# Shaping a minibinder for gamma-BHC dehydrochlorinase

The target is gamma-BHC dehydrochlorinase from Burkholderiales.

Target sequence: MNFDTATQQRLLRMLDERDIHEVLTRYCRGVDRCDTDLIASCYHEDAVDDHGTWNAYGRDAAATIVERVRPGPDTAMHFLGNVRIEVESDAAFAESYILAYRSFQRAGRAYTRVRALRFVDRFTRRQGQWRIAERVVADDWNRVDEVVEAMREADQFRHGSKDRDDPVYAIRRGRLAREPGRGA

Starting binder sequence: GSSKYSDAEVEEIFKAEPAFKEAFEKAMDILNNSKPSDGGAYIRADNLLVKMVEIKEALEDPELKAVAQSVLDEAVEALAEFDDKMAALEV

Co-folded model of the target and the binder:
């Protein structure tokens, strides 16, 4: 079966868009699991990352982010929402919506922060690999809320972690799910 | 500073509770001198603030407790300010 040239070009763009989207989700995993190498793999070696109050080359940004996020018992969750990707040959431009949640403590009281932001990205394809060439973080809004109460029996759930103890890794090492009970 | 209580009143709680003074001074030093990228600094400072809370709650004199709360509030504000700078880094 032969696709015409226009259809072939659309299919190739879809593959590029899929690969770029994978880089975006890989970044979110890297931050949430404090995986410096995974974060760094999202950037070309010469990529610049401009977070507003600081900027860095991509490898240095990875280390900075992990140094901030890793300490303490709190959790991080980067939720990737709308993604718009425009591929132009070996270059692409992406706008990605992120809700970045953190839990934390302050003098014995519990809080949640959300930062709503966009990654405004230039990607390039080099040696068959799409990676970030330039990132600018656009801040849209944010909020800190005190946790008045938490869900009861929350300690019976499996909790995410900022390391390789997270269930996302454990499930690959064997059966993780608990057996169903008989009383159902 | 701009606290509700005089330096003499603050010194009274510091003399009564040397561990409270030590925790406060260490926390403020960490928060004033650490880089916002140092997530461990936040945790170390907050552990000291929890200690200040415990000491304050154990005080029986309500006037001393109120002064201690004012000192703690200053440290909490500094911790919040450090946290805002950290939040700019963490995406």
């Amino acid at each position: 079966m032969n696709f015409d040239t226009a259809t072939q070009q659309r299919l190739l763009r879809m593959l590029d868009e899929r690969d770029i989207h994978e880089v975006l989700t890989r970044y979110c995993r890297g931050v949430d699991r404090c995986d410096t190498d995974l974060i760094a793999s999202c950037y070309h070696e010469d990529a610049v990352d401009d977070h507003g109050t600081w900027n860095a080359y991509g490898r240095d940004a990875a280390a900075t982010i992990v140094e901030r996020v890793r300490p303490g018992p709190d959790t991080a969750m980067h939720f990737l929402g709308n993604v718009r990707i425009e591929v132009e040959s070996d270059a692409a431009f992406a706008e990605s919506y992120i809700l970045a949640y953190r839990s934390f403590q302050r003098a014995g009281r519990a809080y949640t922060r959300v930062r709503a932001l966009r990654f405004v990205d230039r990607f390039t394809r080099r040696q068959g690999q799409w990676r970030i060439a330039e990132r600018v973080v656009a801040d849209d809004w944010n909020r800190v809320d005190e946790v008045v109460e938490a869900m009861r029996e929350a300690d019976q759930f499996r909790h995410g972690s900022k390391d390789r103890d997270d269930p996302v890794y454990a499930i690959r090492r064997g059966r993780l799910a608990r057996e169903p009970g008989r009383g159902a | 500073g701009s606290s509700k209580y005089s330096d003499a009143e603050v010194e009274e709680i510091f003399k009564a509770e040397p561990a409270f003074k030590e925790a406060f001074e260490k926390a403020m030093d960490i928060l004033n001198n650490s880089k916002p990228s140092d997530g461990g600094a936040y945790i170390r400072a907050d552990n000291l603030l929890v200690k200040m809370v415990e000491i304050k709650e154990a005080l029986e004199d309500p006037e001393l407790k109120a002064v201690a709360q004012s000192v703690l509030d200053e440290a909490v504000e500094a911790l919040a300010e450090f946290d805002d700078k950290m939040a700019a880094l963490e995406v």

Every structure and outcome here comes from computational prediction rather than from an assay.

## Step 1: Y42E and D83Q

The binder's Tyr42 hydrogen-bonds to the backbone of target Gln105, while its Asp83 forms salt bridges with target Arg68, Arg106 and Arg113. Under Y42E and D83Q, predicted affinity goes up sharply, and this variant becomes the current lead.

Glu42 only grazes target Arg68 and Phe104. Gln83 lies against Phe104 and hydrogen-bonds to Arg106 and the Gln105 backbone, with a backbone hydrogen bond to Arg113. An amide can donate as well as accept hydrogen bonds, which may suit this site, though the mutations' contributions cannot be separated.

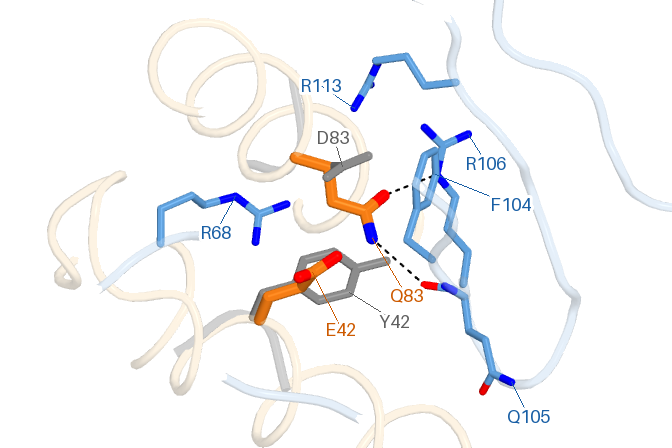
D83Q and Y42E beside target Arg68, Phe104, Gln105, Arg106 and Arg113, with old side chains gray, new ones orange and target residues blue. Each close-up shows one of several predicted models, with close polar atoms joined by dashes; a bond that most other predictions lack is treated as absent in the text.

## Step 2: G40E and L89I

Binder Gly40 skims target Pro71, and binder Leu89 rests on target Trp54. Predicted binding, given G40E and L89I, rises. Both mutations join the earlier pair in the current lead.

Glu40 settles against Pro71, while Ile89 keeps Trp54 and also reaches target Thr64, Ile65 and Arg68. Fuller packing at either position could explain the gain.

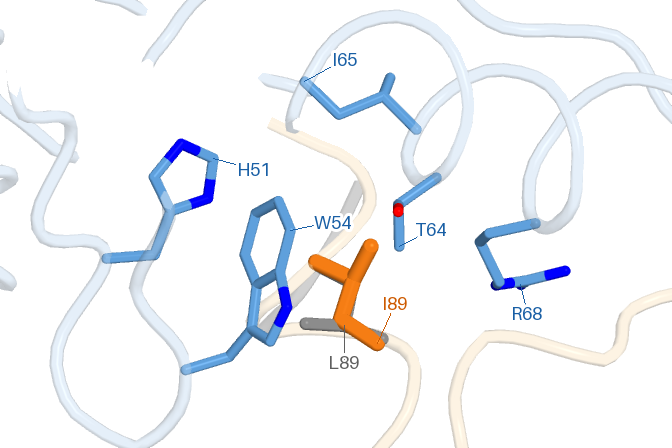
L89I with target Trp54, Thr64, Ile65 and Arg68.

## Step 3: E40K and M86R

Binder Glu40 leans on target Pro71, and binder Met86 on target Arg68. In the model, E40K and M86R appear to impair binding severely, so the current lead stands.

Lys40 all but leaves Pro71. Arg86 bonds to the Arg68 backbone and pairs with target Asp74, but binder Ser37 loses its hydrogen bonds to target Glu67 and Arg68. Added positive charge may unsettle the binder on this arginine-rich surface.

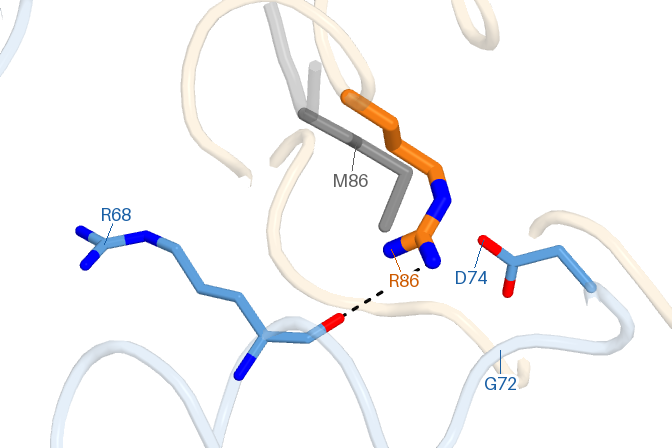
M86R with target Arg68, Gly72 and Asp74.

## Step 4: G39M and V76F

Binder Gly39 shares a backbone hydrogen bond with target Glu67, and binder Val76 touches target Arg106. Under G39M and V76F, computed affinity goes down steeply, and neither is kept.

The model cannot place this variant reliably, so no contacts explain the result. Both replacements are larger, and crowding is one possibility.

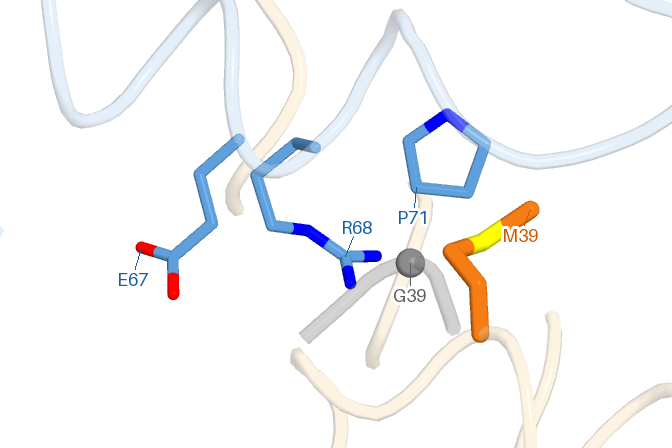
G39M with target Glu67, Arg68 and Pro71.

## Step 5: I89F and V91L

Binder Ile89 contacts target Trp54, Thr64, Ile65 and Arg68. The binder's terminal Val91 sits against target Leu117 and Val137, with a backbone hydrogen bond to Tyr27. Given I89F and V91L, modelled binding stays about level, and the current lead is unchanged.

Phe89 retains its predecessor's partners except Ile65, while Leu91 adds target Phe119. These sites seem to accept larger hydrophobic groups, although a gain at one could mask a loss at the other.

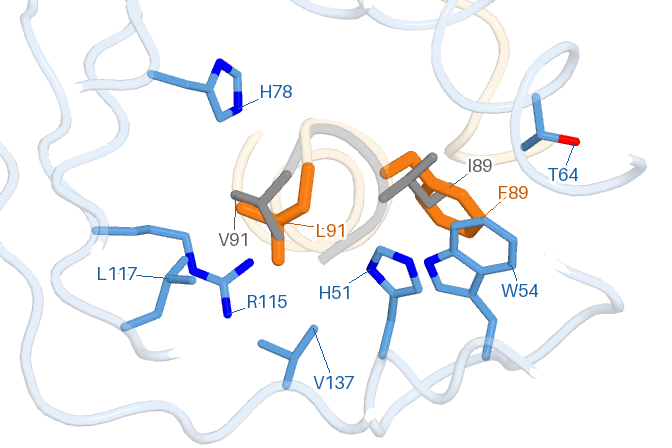
V91L and I89F with target Trp54, Thr64, Leu117 and Val137.

## Step 6: D38L and I89M

Binder Asp38 lies near the similarly charged target Glu67, and binder Ile89 occupies the patch around target Trp54. D38L and I89M are predicted to impair binding and are set aside.

Leu38 removes the charge repulsion and touches Glu67. Met89 gives up Ile65, but Phe89 did so without a net penalty. Elsewhere, binder Gln83 loses its bond to target Arg113, and binder Val91 leaves target Val137. These shifts may contribute, but the cause is unclear.

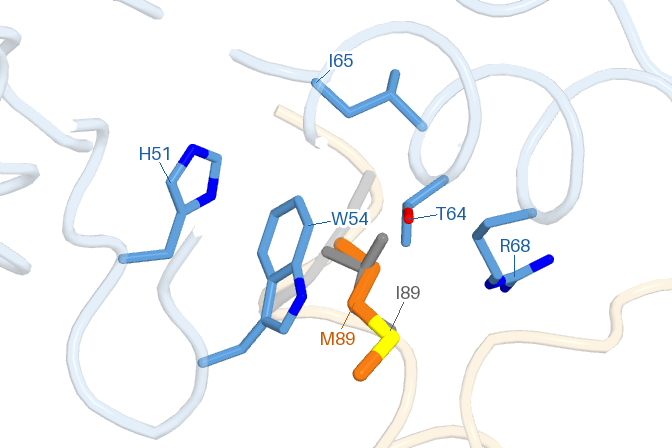
I89M with target Trp54, Thr64, Ile65 and Arg68.

## Step 7: M86R and I89L

Binder Met86 and Ile89 both touch target Arg68, with Ile89 extending to Trp54, Thr64 and Ile65. Under M86R and I89L, predicted affinity goes down markedly, leaving the current lead in place.

Arg86 bonds to the Arg68 backbone but sits near the positive charge of target Arg102. Leu89 loses Thr64 and Ile65. As in step 3, binder Ser37 loses its hydrogen bonds, which casts suspicion on the shared M86R without isolating it.

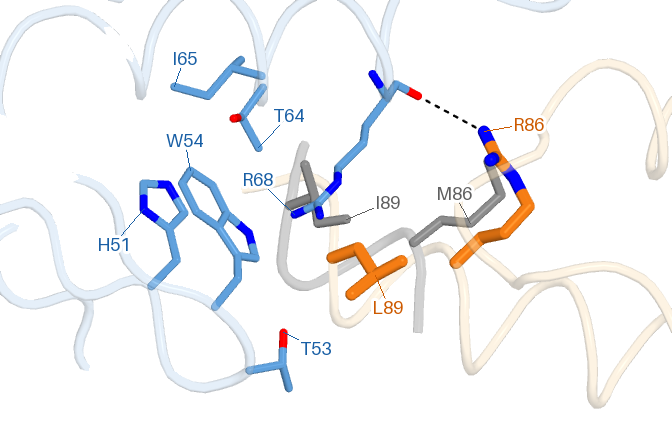
I89L and M86R with target Trp54, Thr64, Ile65 and Arg68.

## Step 8: E42N and V53A

In the current lead, binder Glu42 forms a salt bridge with target Arg68, while binder Val53 just brushes target Ala107. Expected binding, given E42N and V53A, drops, and both are discarded.

Neither new residue keeps a stable contact with the target. Asparagine is shorter than glutamate and uncharged, so the lost salt bridge is a plausible cause, though V53A may contribute.

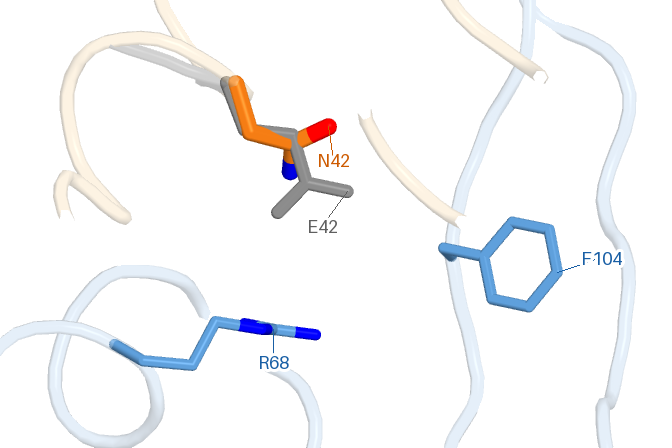
E42N with target Arg68 and Phe104.

## Step 9: S37N and V91T

Binder Ser37 hydrogen-bonds to target Glu67 and the Arg68 backbone, and binder Val91 nestles against target Leu117 and Val137. S37N and V91T appear to weaken modelled binding greatly and are not carried forward.

Asn37 preserves those bonds and adds target Thr64. Thr91 gains target His78 and a hydrogen bond to Arg115, but loses Val137. Since the step 5 variant tolerates leucine here, a hydroxyl in these greasy surroundings is a likely liability.

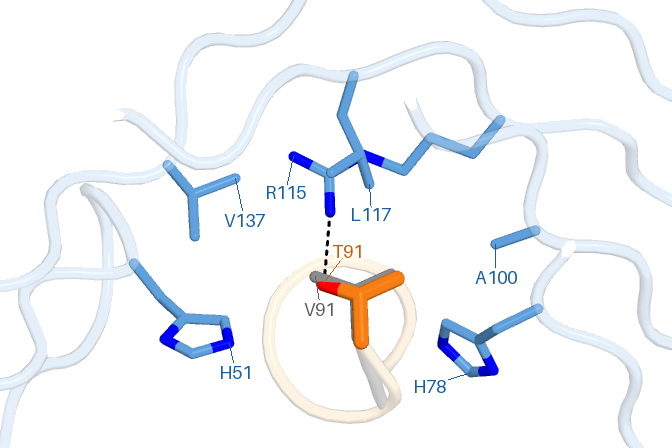
V91T with target His78, Arg115, Leu117 and Val137.

## Step 10: G39D and I43E

Binder Gly39 bonds through its backbone to target Glu67, and binder Ile43 covers target Pro71 and Gly72. Under G39D and I43E, computed affinity goes down heavily. The current lead remains.

Asp39 touches Pro71 instead of Glu67, Glu43 finds no lasting partner, and binder Ser37 loses its bonds. Together with step 4, this suggests little room for a side chain at position 39. Glutamate is also probably a poor cover for the nonpolar proline ring.

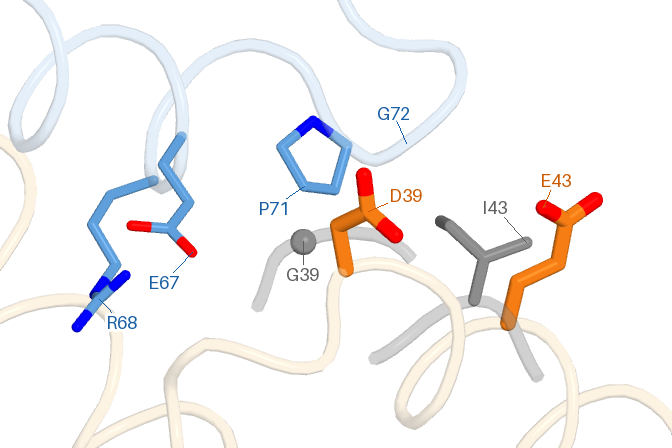
G39D and I43E with target Glu67, Arg68, Pro71 and Gly72.

## Step 11: A87D and I89V

Binder Ala87 abuts target Arg113 and makes a backbone hydrogen bond to Arg115, while binder Ile89 spans target Trp54, Thr64, Ile65 and Arg68. Given A87D and I89V, predicted binding drops substantially, and neither is adopted.

Asp87 gains a salt bridge with Arg113, but binder Gln83 loses its bond to that residue. Val89 retains only Trp54, suggesting that it is too short to span the patch.

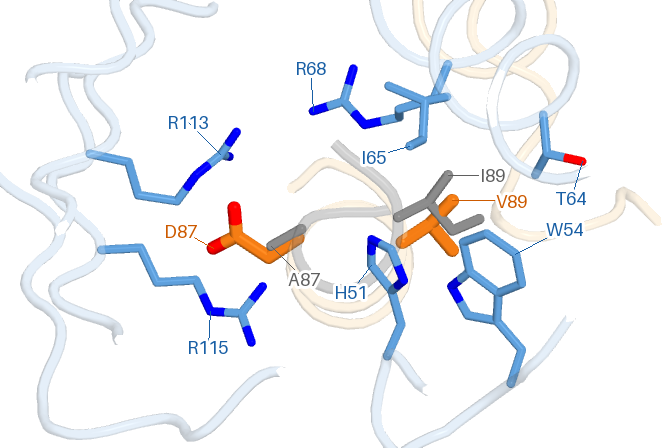
I89V and A87D with target Trp54, Thr64, Ile65, Arg68, Arg113 and Arg115.

## Step 12: A88R and E90D

Binder Ala88 makes a backbone hydrogen bond to target His51. Binder Glu90 forms salt bridges with target Arg68 and Arg102, plus a backbone hydrogen bond to His78. A88R and E90D are predicted to impair binding strongly, so the current lead holds.

Arg88 lies against target Thr53, without the His51 bond. Asp90 keeps only Arg102. Its charge is unchanged, but it seems too short to reach both arginines.

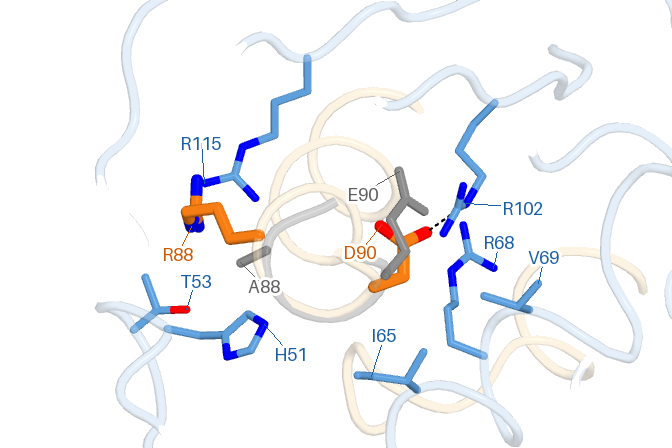
E90D and A88R with target His51, Thr53, Arg68 and Arg102.

## Step 13: A87Y and E90S

Binder Ala87 sits beside target Arg113, and binder Glu90 links target Arg68 and Arg102. Under A87Y and E90S, expected affinity goes far down, and both are dropped.

Tyr87 adds contacts with target Arg102 and Phe104. Ser90 hydrogen-bonds to Arg102 but cannot form salt bridges, and binder Glu42 loses its own bridge to Arg68. The extra aromatic surface apparently cannot make up for the missing charge pairs.

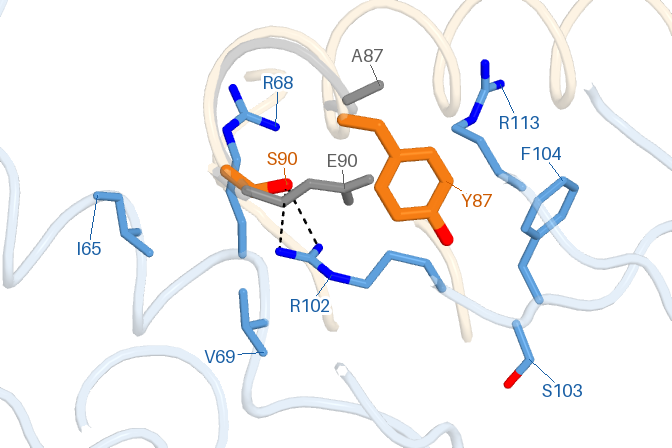
E90S and A87Y with target Arg68, Arg102, Phe104 and Arg113.

## Step 14: S37R and Q83L

Binder Ser37 bonds to target Glu67 and Arg68, and binder Gln83 to target Gln105, Arg106 and Arg113. Modelled binding, given S37R and Q83L, drops sharply. The current lead is retained.

No dependable bound arrangement emerges, so any explanation is tentative. Leucine lacks glutamine's hydrogen-bonding amide, and position 37 may dislike anything larger than serine, which would also fit step 9.

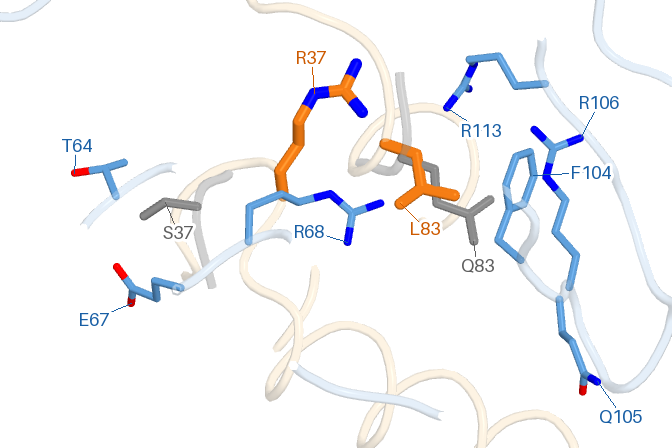
Q83L and S37R, overlaid on the current lead's pose, with target Glu67, Arg68, Gln105, Arg106 and Arg113.

## Step 15: A88L and E90R

Binder Ala88 bonds through its backbone to target His51, while binder Glu90 pairs with target Arg68 and Arg102. In the prediction, A88L and E90R appear to impair binding severely, and neither is kept.

The Leu88 backbone bonds to target Thr53 instead. Arg90 makes new hydrogen bonds but brings positive charge close to Arg102, and binder Ser37 loses its hold. Turning attraction into repulsion probably accounts for some of the loss.

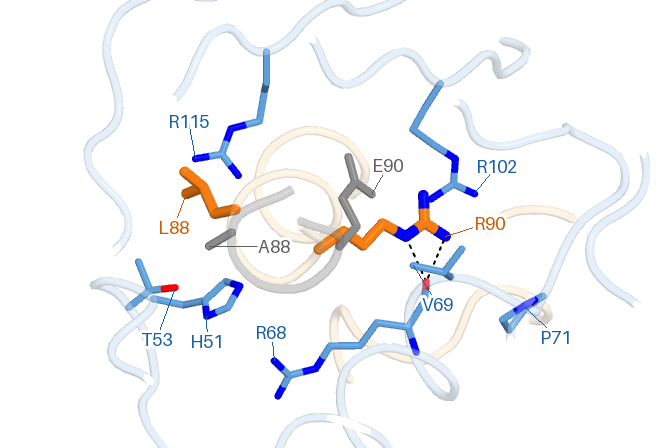
E90R and A88L with target His51, Thr53, Arg68 and Arg102.

## Step 16: L49N and E90Y

Binder Leu49 rests against target Ala107, and binder Glu90 bridges target Arg68 and Arg102. Under L49N and E90Y, predicted affinity goes down steeply, and the current lead is unchanged.

Asn49 scarcely reaches Ala107. Tyr90 contacts both arginines and target Val69 without salt bridges, and binder Ser37 again loses its bonds. Every replacement of Glu90 fares badly, which suggests that both its length and charge matter, although each comes with a second mutation.

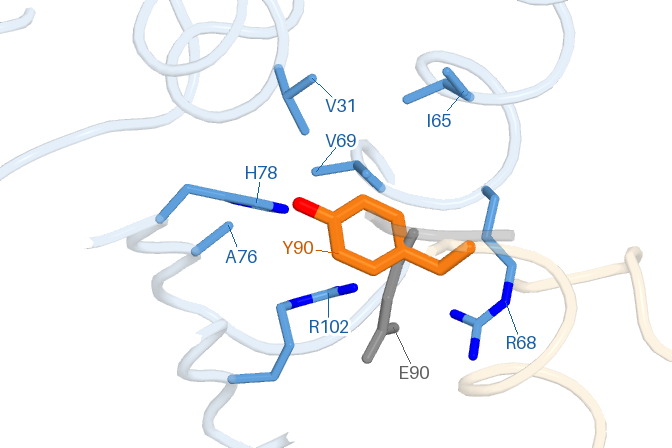
E90Y with target Arg68, Val69, His78 and Arg102.

## What this target wants from a binder

The best design overall comes from step 2 and carries G40E, Y42E, D83Q and L89I. It is predicted to bind far better than the starting design, through a confidently modelled interface.

Best binder sequence: GSSKYSDAEVEEIFKAEPAFKEAFEKAMDILNNSKPSDGEAEIRADNLLVKMVEIKEALEDPELKAVAQSVLDEAVEALAEFQDKMAAIEV

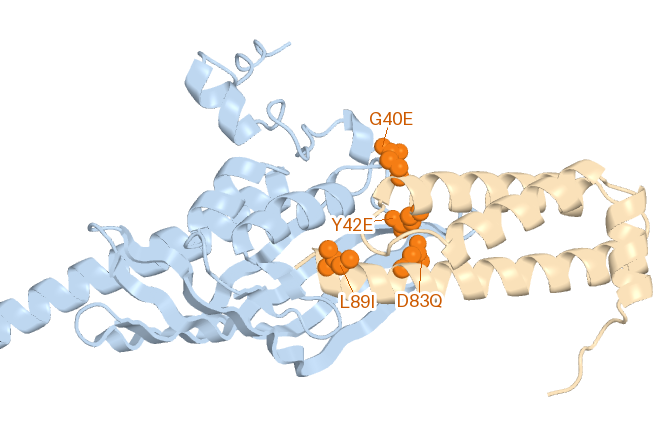
The whole complex, with the target pale blue, the binder pale orange and side chains that differ from the start as orange spheres.

Because the mutations come in pairs, preferences at single positions are inferences. The predictions favor long acidic side chains facing the target's arginines: binder Glu90 against Arg68 and Arg102, and binder Glu42 against Arg68. At binder position 83, they favor a neutral amide that can bond to target Gln105 and Arg106.

Near the binder's C-terminus, they favor hydrophobic residues: isoleucine, or perhaps phenylalanine, at 89 against target Trp54, and valine or leucine at 91 against target Leu117 and Val137. Binder Met86, Ala87 and Ala88 are best retained.

Elsewhere, they favor the small binder residues Ser37 and Gly39, close to target Glu67 and Arg68. Binder Glu40 and Ile43 cover target Pro71, and binder Leu49 meets target Ala107.

The predictions argue against adding positive charge near the arginines, shortening binder residues 42, 89 or 90, enlarging 37 or 39, and making 43, 49 or 91 polar. A new contact seems to be worth little when it displaces the bonds that already hold the binder in place.